# What Does the TrkA Surface Ask of a Binder?

Target, the potassium uptake protein TrkA from Cyanophyceae (possibly one domain of it): MRVIIIGSDKLAYFLGRQFASKGYRLTIITPDEKQAVMLSRKVKGTIISGDGSNPAVLEDAGAYSADAILALTSQDQDNLVACQVAQQIYGVPRTVALVNDPENKEVFQKLGVSVAFSATEILGSLIEQEADEQDIRNLISIAHGEVTVTEITLQEDSPAVGQTPAELNLKGAAISCVVRSNQVLLPQNWSRLRAGDQIILVSESDQCAAAQRTIMGEEH

Starting binder, a 64-residue minibinder: SKKEIKKIIKEIYIFKDIIAYLLEKYVESKNEKQKKLLKYAIEKYKKFIKEKYKILKKLIKEEE

Modelled complex:
Amino acid sequence: MRVIIIGSDKLAYFLGRQFASKGYRLTIITPDEKQAVMLSRKVKGTIISGDGSNPAVLEDAGAYSADAILALTSQDQDNLVACQVAQQIYGVPRTVALVNDPENKEVFQKLGVSVAFSATEILGSLIEQEADEQDIRNLISIAHGEVTVTEITLQEDSPAVGQTPAELNLKGAAISCVVRSNQVLLPQNWSRLRAGDQIILVSESDQCAAAQRTIMGEEH
Amino acid sequence: SKKEIKKIIKEIYIFKDIIAYLLEKYVESKNEKQKKLLKYAIEKYKKFIKEKYKILKKLIKEEE
Repeated sequence: MRVIIIGSDKLAYFLGRQFASKGYRLTIITPDEKQAVMLSRKVKGTIISGDGSNPAVLEDAGAYSADAILALTSQDQDNLVACQVAQQIYGVPRTVALVNDPENKEVFQKLGVSVAFSATEILGSLIEQEADEQDIRNLISIAHGEVTVTEITLQEDSPAVGQTPAELNLKGAAISCVVRSNQVLLPQNWSRLRAGDQIILVSESDQCAAAQRTIMGEEH
Repeated sequence: SKKEIKKIIKEIYIFKDIIAYLLEKYVESKNEKQKKLLKYAIEKYKKFIKEKYKILKKLIKEEE
């Protein structure tokens, strides 16, 4: 698998080392020659200095044979253009972009970037979770928004307390994981649910609210 | 070469098509941050096209 990473920060370095350790053929494009020299000492792969949104630089990086591009710069326009050029000129099948301004995420998706994510939105959600006592947390949407993954922390008054996961008879949803005392319970050890248990619920997105009501009751 | 000339012409048309689509989204958007992003992207493609025309001009002279 051949991957092109565009970036110059700790994320690009971390992902570069992770992909190299997995045996991926890696090229990193970074704008600064000094950073390129530093990266070449620490990461196995090809390191190119240049503007990763520039078609000539992407071609030099081997974009014609790349399986994926990760555009991780601090400039949203550069990440968008890099993904568009990689896909439209060089036929790269998987484009991933960091979206620095979360308000731009929708536009990246509409313009055909395969995966767009906002570090601000993700980090903000995690910080809010730690600052707020919420019993239900929508962790992630997958399958183009058709599937929702939810974390539910059971309360003493939750209807699900005292029932087994099988007894809940959820429609369009399934419990994938039960965590108790920071340990994942194996399916054969799924016993009656208790207050304080964390349930990881996988649901069809249009069934998510109904499943939550079954587990937590109407006032949640 | 003639193959290089055809490749560059094709790339210029692809960039023009991308600009047209970006302009469509620019007109549709009511979000000023999205409009700013799209404007910057359009300017980058305009620069790419200008550079491709310079290369094209040199290649045509070499074929003469």

TrkA is the regulatory subunit of a bacterial potassium uptake system. Everything said here about structure and binding comes from computer prediction, not from measurement.

## The site

The target offers two kinds of surface. One is greasy: Pro55, Leu80, Val81, Ile89, Val107, Phe108 and Leu111. The other is acidic: Asp51, Glu59, Asp76, Asp78, Asp101 and Glu103. Polar Gln77, Gln84, Gln88 and Asn104 lie among them.

The binder meets this surface with two helices. On helix 1, Phe15 rests against the target's Pro55 and Ile89, and Lys7 forms a salt bridge with Glu59. On helix 2, Leu37 sits in a pocket lined by Asp76, Gln77, Leu80, Asn104 and Phe108, while Lys44 pairs with Asp51 and Asp78.

Each variant below is compared with the template, the best design so far. A variant replaces the template only if it is predicted to bind better; otherwise its substitutions are dropped.

## Phe15→Trp and Lys44→His

Problem: Binder Phe15 touches the target's Pro55 and Ile89. Lys44 forms salt bridges with Asp51 and Asp78, hydrogen-bonds to Ser53 and lies against Val81. What happens when Phe15→Trp and Lys44→His are made together?

Solution: The pair is predicted to diminish binding sharply, and the template stays. Trp15 keeps Ile89 and adds Gln88 but leaves Pro55. His44 keeps only Val81. A likely reason is charge: histidine is mostly neutral near pH 7, so it is a weaker partner than lysine for two aspartates.

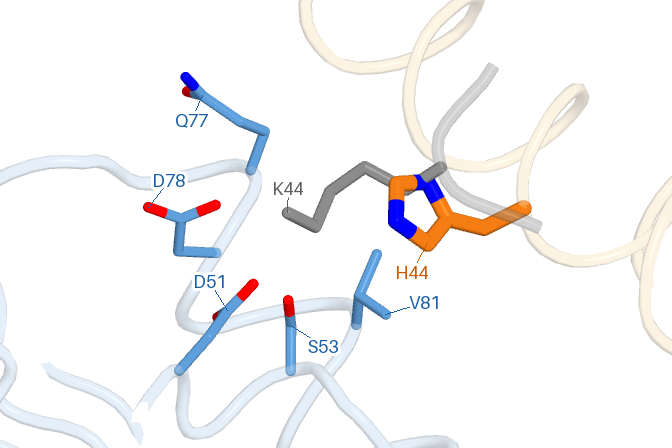
Close-up of Lys44→His near the target's Asp51, Ser53, Gln77, Asp78 and Val81, with the old side chain gray, the new one orange and the target's residues blue. Here and below, any dashes link polar atoms that lie close in one sampled model; a bond that most other predictions lack is treated as absent in the text.

## Phe15→Tyr and Leu37→Glu

Problem: Phe15 again starts against Pro55 and Ile89. Leu37 fills its pocket among Asp76, Gln77, Leu80, Asn104 and Phe108. How does the site receive Phe15→Tyr with Leu37→Glu?

Solution: Computed binding goes down by a large margin, so neither substitution is kept. Tyr15 holds on to Ile89 alone. Glu37 gains a hydrogen bond to Asn104 but loses Leu80 and Phe108, and it now sits near Asp76 and Asp101. Repulsion between like charges probably contributes.

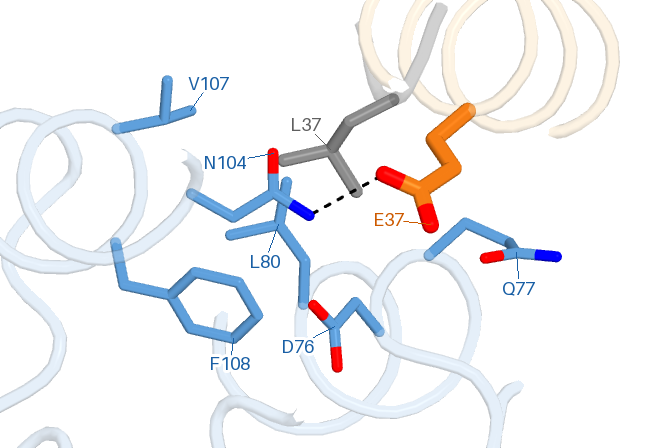
Close-up of Leu37→Glu with the target's Asp76, Gln77, Leu80, Asn104, Val107 and Phe108.

## Glu11→Asp and Phe48→Met

Problem: Glu11 lies against Ile89, with its negative charge close to the target's Glu59. Phe48 covers Asn54, Pro55 and Val81. Does it matter if Glu11→Asp shortens one side chain and Phe48→Met replaces the other's ring?

Solution: The variant is predicted to be neutral, and the template is retained. Asp11 still touches Ile89, while Met48 keeps only Pro55. The Lys7 salt bridge with Glu59 disappears too, at no predicted cost. Perhaps the character of each side chain, acidic at 11 and greasy at 48, counts for more here than its exact contacts.

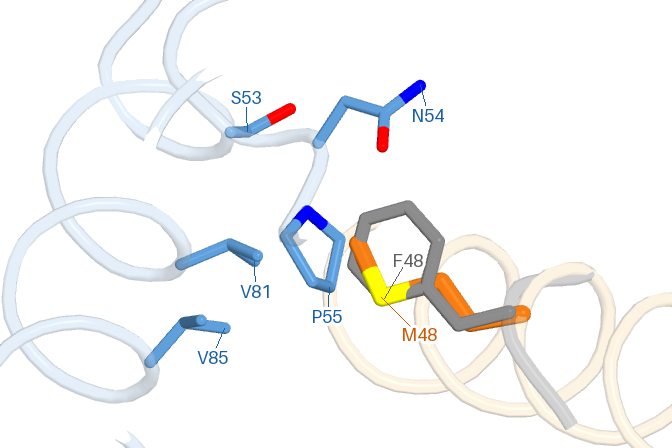
Close-up of Phe48→Met with the target's Ser53, Asn54, Pro55, Val81 and Val85.

## Gln34→His and Leu38→Tyr

Problem: The side chain of Gln34 hydrogen-bonds to the backbone of the target's Glu103 and rests on Val107. Leu38, one helical turn along, also touches Val107. What do Gln34→His and Leu38→Tyr do together?

Solution: This pair is predicted to improve binding, and both substitutions enter the template. His34 keeps the hydrogen bond and Val107, and adds Glu106. Tyr38 keeps Val107 and reaches Leu111. The larger aromatic side chains probably cover more of this surface, though the two effects are not separated.

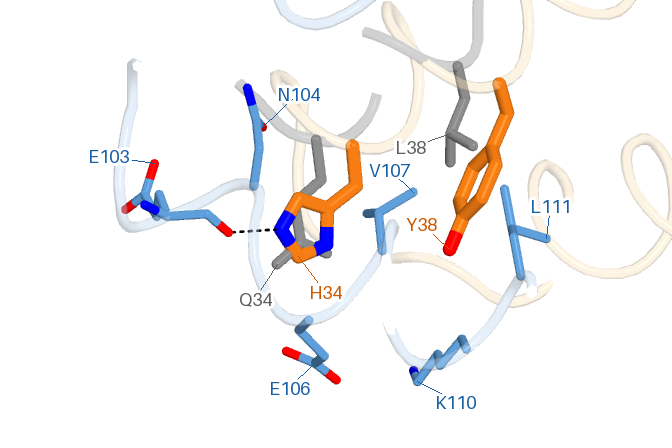
Close-up of Gln34→His and Leu38→Tyr with the target's Glu103, Asn104, Glu106, Val107, Lys110 and Leu111.

## Ile14→His and Lys33→Glu

Problem: In the new template, Ile14 lies against Gln88 and Ile89, and Lys33 forms salt bridges with Asp101 and Glu103. How does the interface respond to Ile14→His and Lys33→Glu?

Solution: Together they are predicted to impair binding, and the template is unchanged. His14 keeps Ile89 but not Gln88, and Glu33 has no lasting contact with the target. The reversed charge is a plausible cause, since an acid now faces two acids.

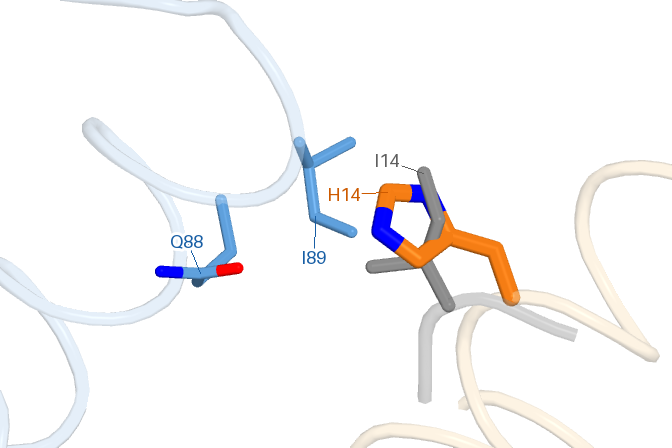
Close-up of Ile14→His with the target's Gln88 and Ile89.

## Tyr38→Leu and Tyr40→Arg

Problem: Tyr38 touches Val107 and Leu111. Tyr40 rests on Gln77 and Val81 and hydrogen-bonds to Asp78. Tyr38→Leu restores the starting residue, while Tyr40→Arg brings in a positive charge. Where does the balance fall?

Solution: There is essentially no predicted change, so the template keeps both tyrosines. Leu38 makes only slight contact with Val107 and Leu111, and Arg40 retains Gln77 alone. The contacts lost do not explain the level result. One substitution may offset the other, but this variant cannot show it.

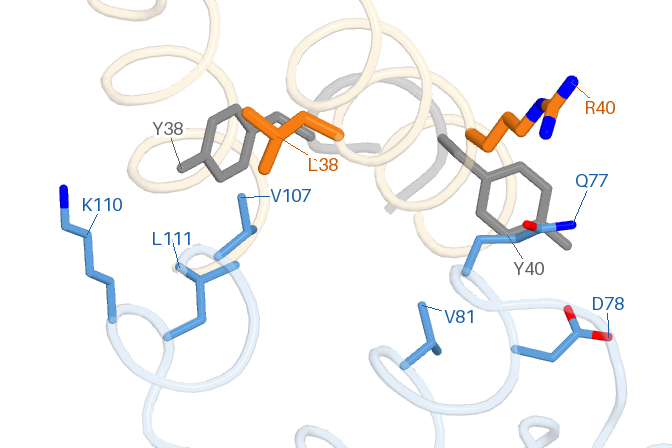
Close-up of Tyr40→Arg and Tyr38→Leu with the target's Gln77, Asp78, Val81, Val107, Lys110 and Leu111.

## Lys7→Arg and His34→Asp

Problem: Lys7 pairs with Glu59 and lies against Tyr64. His34 hydrogen-bonds to the backbone of Glu103 and touches Glu106 and Val107. What follows from Lys7→Arg, which keeps the charge, and His34→Asp, which introduces one?

Solution: Predicted binding drops heavily, and the template stands. Arg7 loses the salt bridge and only grazes Tyr64. Asp34 keeps Val107 but loses the hydrogen bond. A negative charge near Glu103 and Glu106 is a likely part of the trouble.

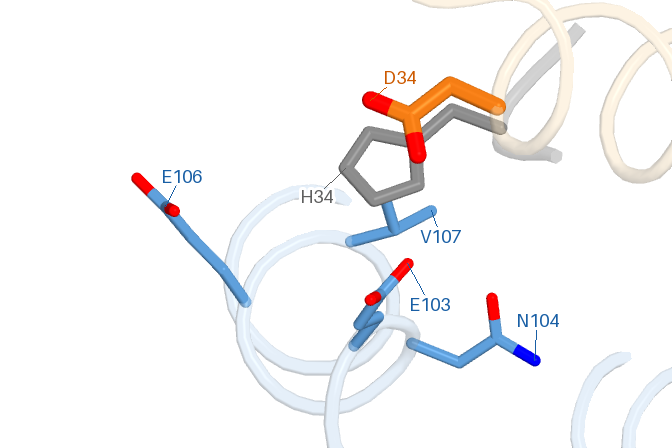
Close-up of His34→Asp with the target's Glu103, Asn104, Glu106 and Val107.

## Lys7→His and Leu22→Pro

Problem: Lys7 holds Glu59 and Tyr64, as before. Leu22, also on helix 1, touches the target's Leu111. Can the template take Lys7→His and Leu22→Pro?

Solution: The combination is predicted to be deleterious and is not carried forward. His7 gains a hydrogen bond to Tyr64 but gives up the salt bridge with Glu59. Pro22 still touches Leu111, so that contact explains nothing. Proline generally disfavors a helix, which may be the greater cost.

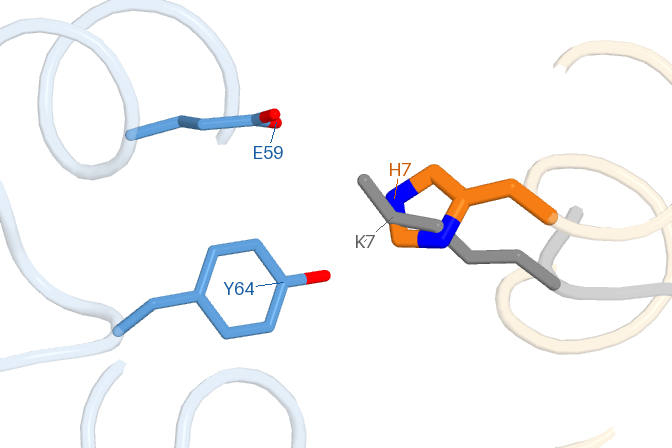
Close-up of Lys7→His with the target's Glu59 and Tyr64.

## Tyr21→Arg and Tyr45→Ser

Problem: Tyr21 rests on Leu111. Tyr45 lies against Val81 and Gln84 and hydrogen-bonds to Gln84. What is the effect of Tyr21→Arg with Tyr45→Ser?

Solution: The variant is predicted to diminish binding greatly, leaving the template as it was. Arg21 trades Leu111 for a hydrogen bond to Gln84, while Ser45 scarcely meets Val81. Serine is probably too small to replace what Tyr45 provides.

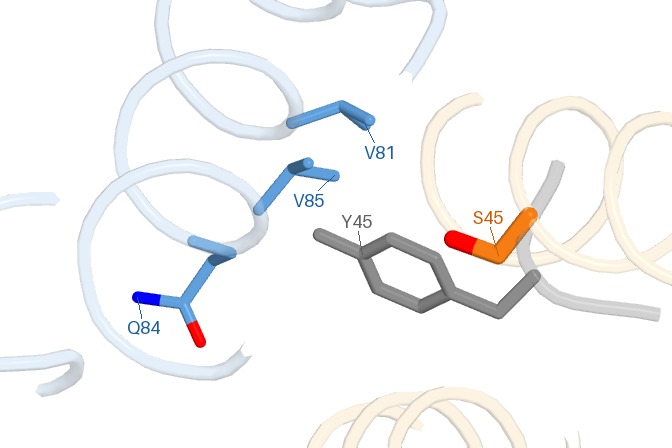
Close-up of Tyr45→Ser with the target's Val81, Gln84 and Val85.

## Leu22→Ser and Leu37→Phe

Problem: Leu22 touches Leu111, and Leu37 now sits among Gln77, Leu80, Asn104 and Val107. Leu22→Ser makes one side chain smaller and polar; Leu37→Phe makes the other larger and aromatic. What is the net result?

Solution: Computed binding goes down steeply, and both leucines remain. Ser22 has little hold on Leu111, as might be expected of a small polar group beside a greasy one. Phe37 keeps every contact of Leu37 and adds Asp76 and Phe108, so its contacts do not account for the fall.

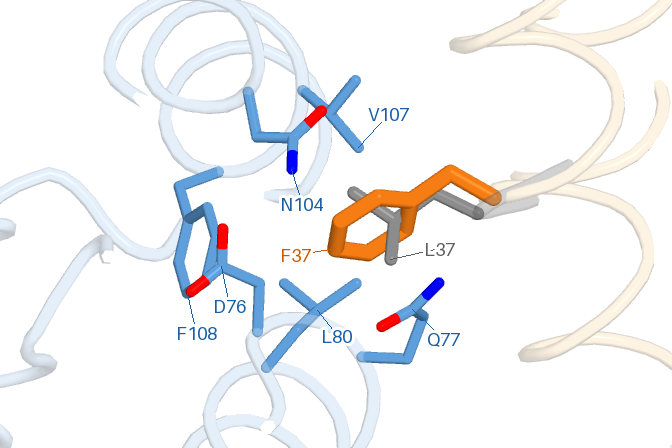
Close-up of Leu37→Phe with the target's Asp76, Gln77, Leu80, Asn104, Val107 and Phe108.

## Phe15→His and Ala41→Val

Problem: Phe15 touches Ile89 in this template, and Ala41 only skims Val81. What do Phe15→His and Ala41→Val do to the fit?

Solution: They are predicted to impair binding, so the template is kept. His15 still meets Ile89, and Val41 gains Leu80 and Val81. Elsewhere, Lys7 loses both Glu59 and Tyr64. Histidine's greater polarity beside Ile89 may count against it, but the extra contacts of Val41 bring no visible net benefit.

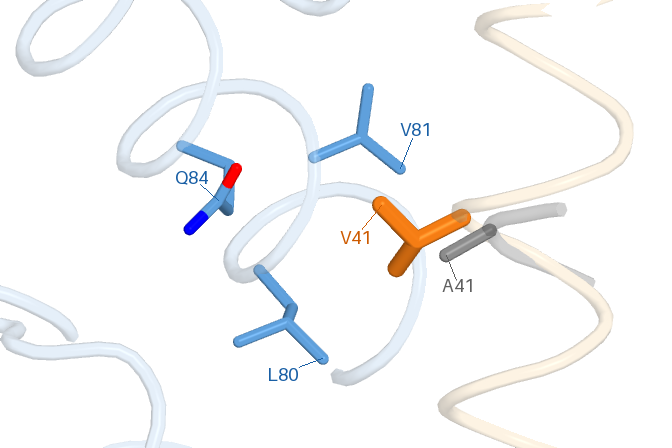
Close-up of Ala41→Val with the target's Leu80, Val81 and Gln84.

## Lys44→Arg and Phe48→Lys

Problem: Lys44 pairs with Asp51 and lies against Val81. Phe48 covers Asn54, Pro55 and Val81. Does the site accept Lys44→Arg, which preserves charge, alongside Phe48→Lys, which adds it?

Solution: The pair is predicted to be strongly deleterious, and the template continues. The model does not settle on a reliable placement for this variant, so its new contacts cannot be read. One plausible reason is that Lys48 puts a charge where Phe48 met Pro55 and Val81.

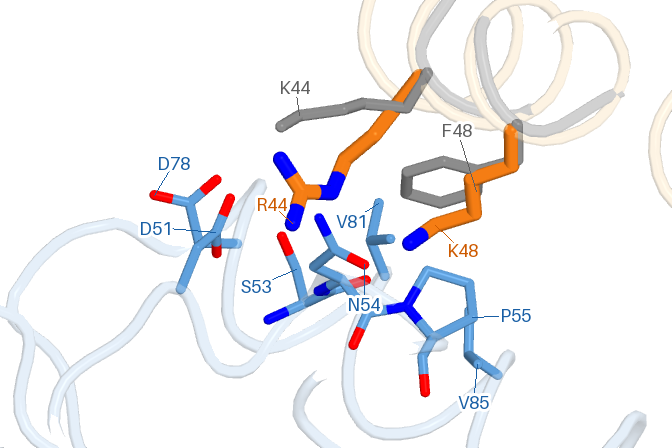
Phe48→Lys and Lys44→Arg laid onto the earlier design's pose, with the target's Asp51, Ser53, Asn54, Pro55, Asp78, Val81 and Val85.

## Ile18→Tyr and Lys44→Asp

Problem: Ile18 rests on Gln88, and Lys44 pairs with Asp51 beside Val81. How does binding respond to Ile18→Tyr and Lys44→Asp?

Solution: It is predicted to fall a long way, and neither substitution survives. Tyr18 still touches Gln88. Asp44 keeps Val81 but loses the salt bridge and brings its negative charge close to Asp78. That repulsion is the likeliest reason the contacts offer.

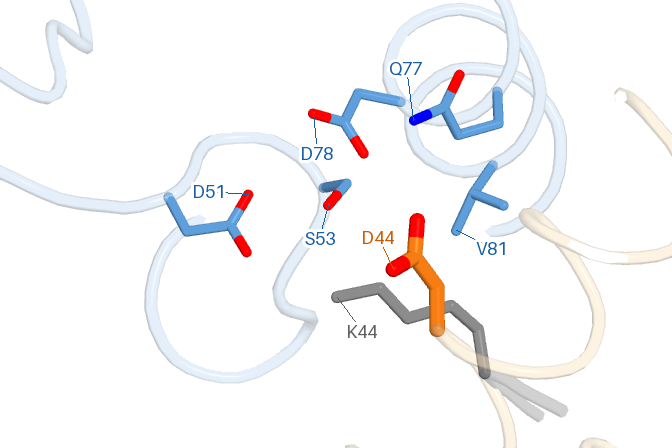
Close-up of Lys44→Asp with the target's Asp51, Ser53, Gln77, Asp78 and Val81.

## Leu22→Phe and Lys33→Ala

Problem: Leu22 touches Leu111, and Lys33 forms salt bridges with Asp101 and Glu103. What changes with Leu22→Phe and Lys33→Ala?

Solution: The variant is predicted to impair binding, and the template holds. Phe22 keeps Leu111 and adds Gln84. Ala33 has only faint contact with Asp101, Glu103 and Asn104. Losing a positive charge opposite two acids is a reasonable explanation.

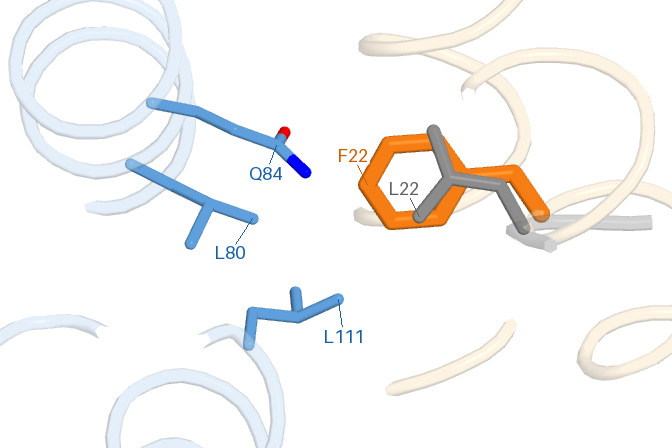
Close-up of Leu22→Phe with the target's Leu80, Gln84 and Leu111.

## Tyr45→Met and Phe48→Leu

Problem: Tyr45 lies against Val81 and Gln84 and hydrogen-bonds to Gln84. Phe48 covers Asn54, Pro55 and Val81. Can Tyr45→Met and Phe48→Leu, both without rings, do the same work?

Solution: Computed binding goes down markedly, so both aromatics stay. Met45 keeps Val81 but loses Gln84 altogether. Leu48 keeps Asn54 and picks up Ser53, but leaves Pro55 and Val81. Methionine's poor capacity for hydrogen bonding may matter at position 45.

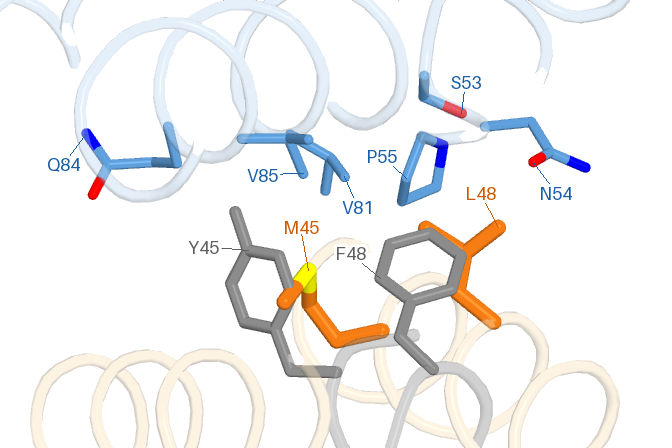
Close-up of Phe48→Leu and Tyr45→Met with the target's Ser53, Asn54, Pro55, Val81, Gln84 and Val85.

## Lys7→Met and Lys44→Ser

Problem: Lys7 pairs with Glu59 and touches Tyr64; Lys44 pairs with Asp51 and touches Val81. What if Lys7→Met and Lys44→Ser remove both charges?

Solution: The double substitution is predicted to diminish binding, and the two lysines remain. Met7 barely reaches Tyr64, and Ser44 keeps only Val81. Both salt bridges are gone, a likely loss on so acidic a surface.

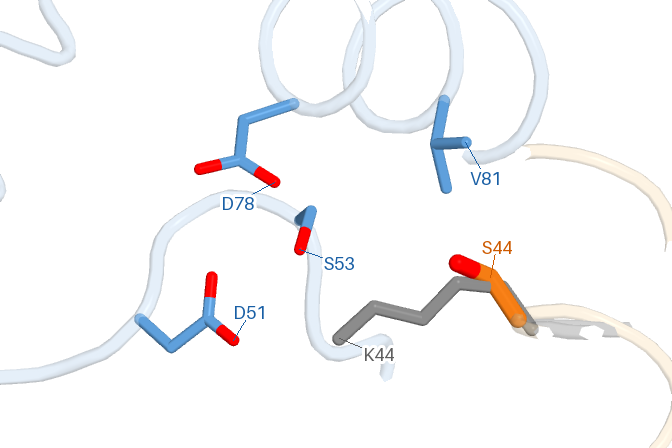
Close-up of Lys44→Ser with the target's Asp51, Ser53, Asp78 and Val81.

## Tyr21→Glu and Tyr45→His

Problem: Tyr21 rests on Leu111. Tyr45 lies against Val81 and Gln84, with a hydrogen bond to Gln84. How do Tyr21→Glu and Tyr45→His fare as a pair?

Solution: They are predicted to boost binding, and both join the template. Glu21 still touches Leu111. His45 keeps the hydrogen bond to Gln84, though not the packing around it, and Phe48 gains Val85. Retaining that polar link may help explain why His45 is tolerated, but the pair does not show which substitution brings the gain.

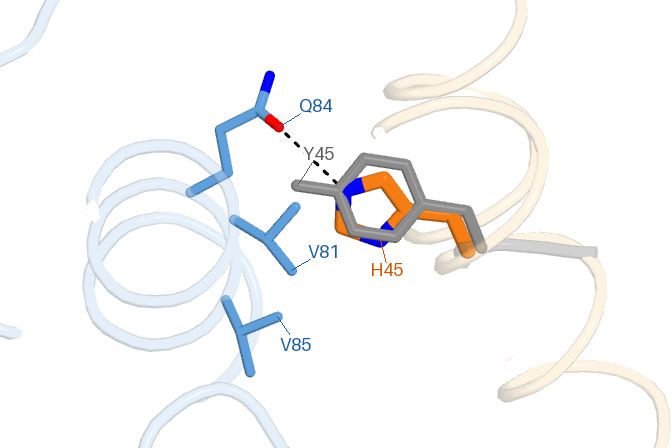
Close-up of Tyr45→His with the target's Val81, Gln84 and Val85.

## Phe15→Tyr and Leu22→Gln

Problem: In the updated template, Phe15 touches Pro55 and Ile89, and Leu22 touches Gln84 and Leu111. What do Phe15→Tyr and Leu22→Gln do here?

Solution: They are predicted to be deleterious, and the template is unchanged. Tyr15 keeps Ile89 but not Pro55. Gln22 keeps Leu111 and hydrogen-bonds to Gln84, while Lys44 loses its salt bridge with Asp51. Both substitutions add polarity to greasy contacts, which may be the cost.

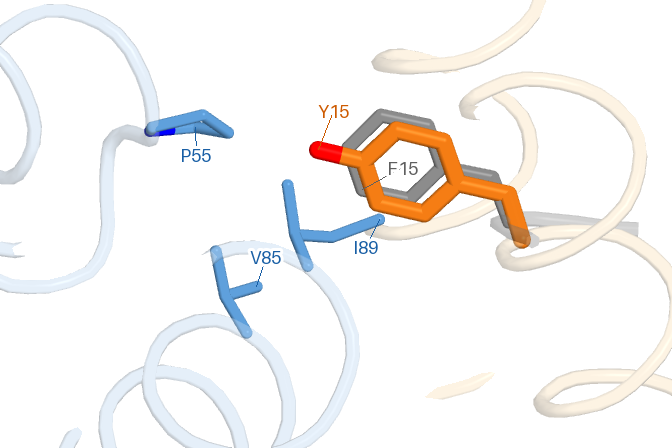
Close-up of Phe15→Tyr with the target's Pro55, Val85 and Ile89.

## The design that remains

The best design overall is the current template, the start with Tyr21→Glu, Gln34→His, Leu38→Tyr and Tyr45→His. It is predicted to bind better than the start.

Final binder: SKKEIKKIIKEIYIFKDIIAELLEKYVESKNEKHKKLYKYAIEKHKKFIKEKYKILKKLIKEEE

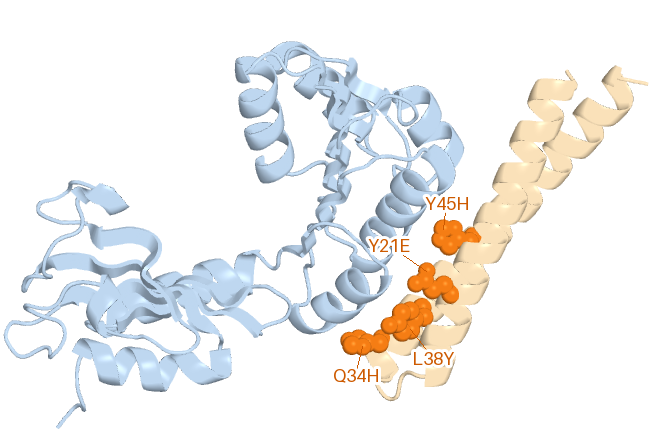
The whole final complex, with the target pale blue, the binder pale orange and the side chains that differ from the start shown as orange spheres.

## What this target wants from a binder

The predictions favor a greasy face on helix 1. Phe15 and Leu22 meet Pro55, Ile89 and Leu111, and every variant that changes either one is predicted to be worse, though always with a second substitution present. Ile14 and Ile18 look similar on thinner evidence.

On helix 2, the predictions favor leucine at 37: both glutamate and the larger phenylalanine appear in strongly weakened variants. Position 48 favors a greasy side chain. Methionine appears in a neutral variant, but leucine and lysine appear in much poorer ones.

Lysine is favored at 33 and 44, facing Asp101, Glu103 and Asp51. No replacement tried at either position belongs to an improved variant, and that includes arginine at 44, so charge may not be the whole story. Lys7 is also worth keeping, but its salt bridge with Glu59 can vanish without predicted cost.

Histidine at 34 and 45 and tyrosine at 38 belong to improved pairs, as does glutamate at 21, so their separate shares are unknown. At 45, a side chain able to hydrogen-bond to Gln84 seems to suit the site better than serine or methionine.

What should be avoided? Above all, new negative charge at 33, 34, 37 or 44, close to the target's own acids. Polar replacements at 15 and 22 also look unwise, as does proline within helix 1. Finally, more contacts do not guarantee better predicted binding, as Leu37→Phe shows.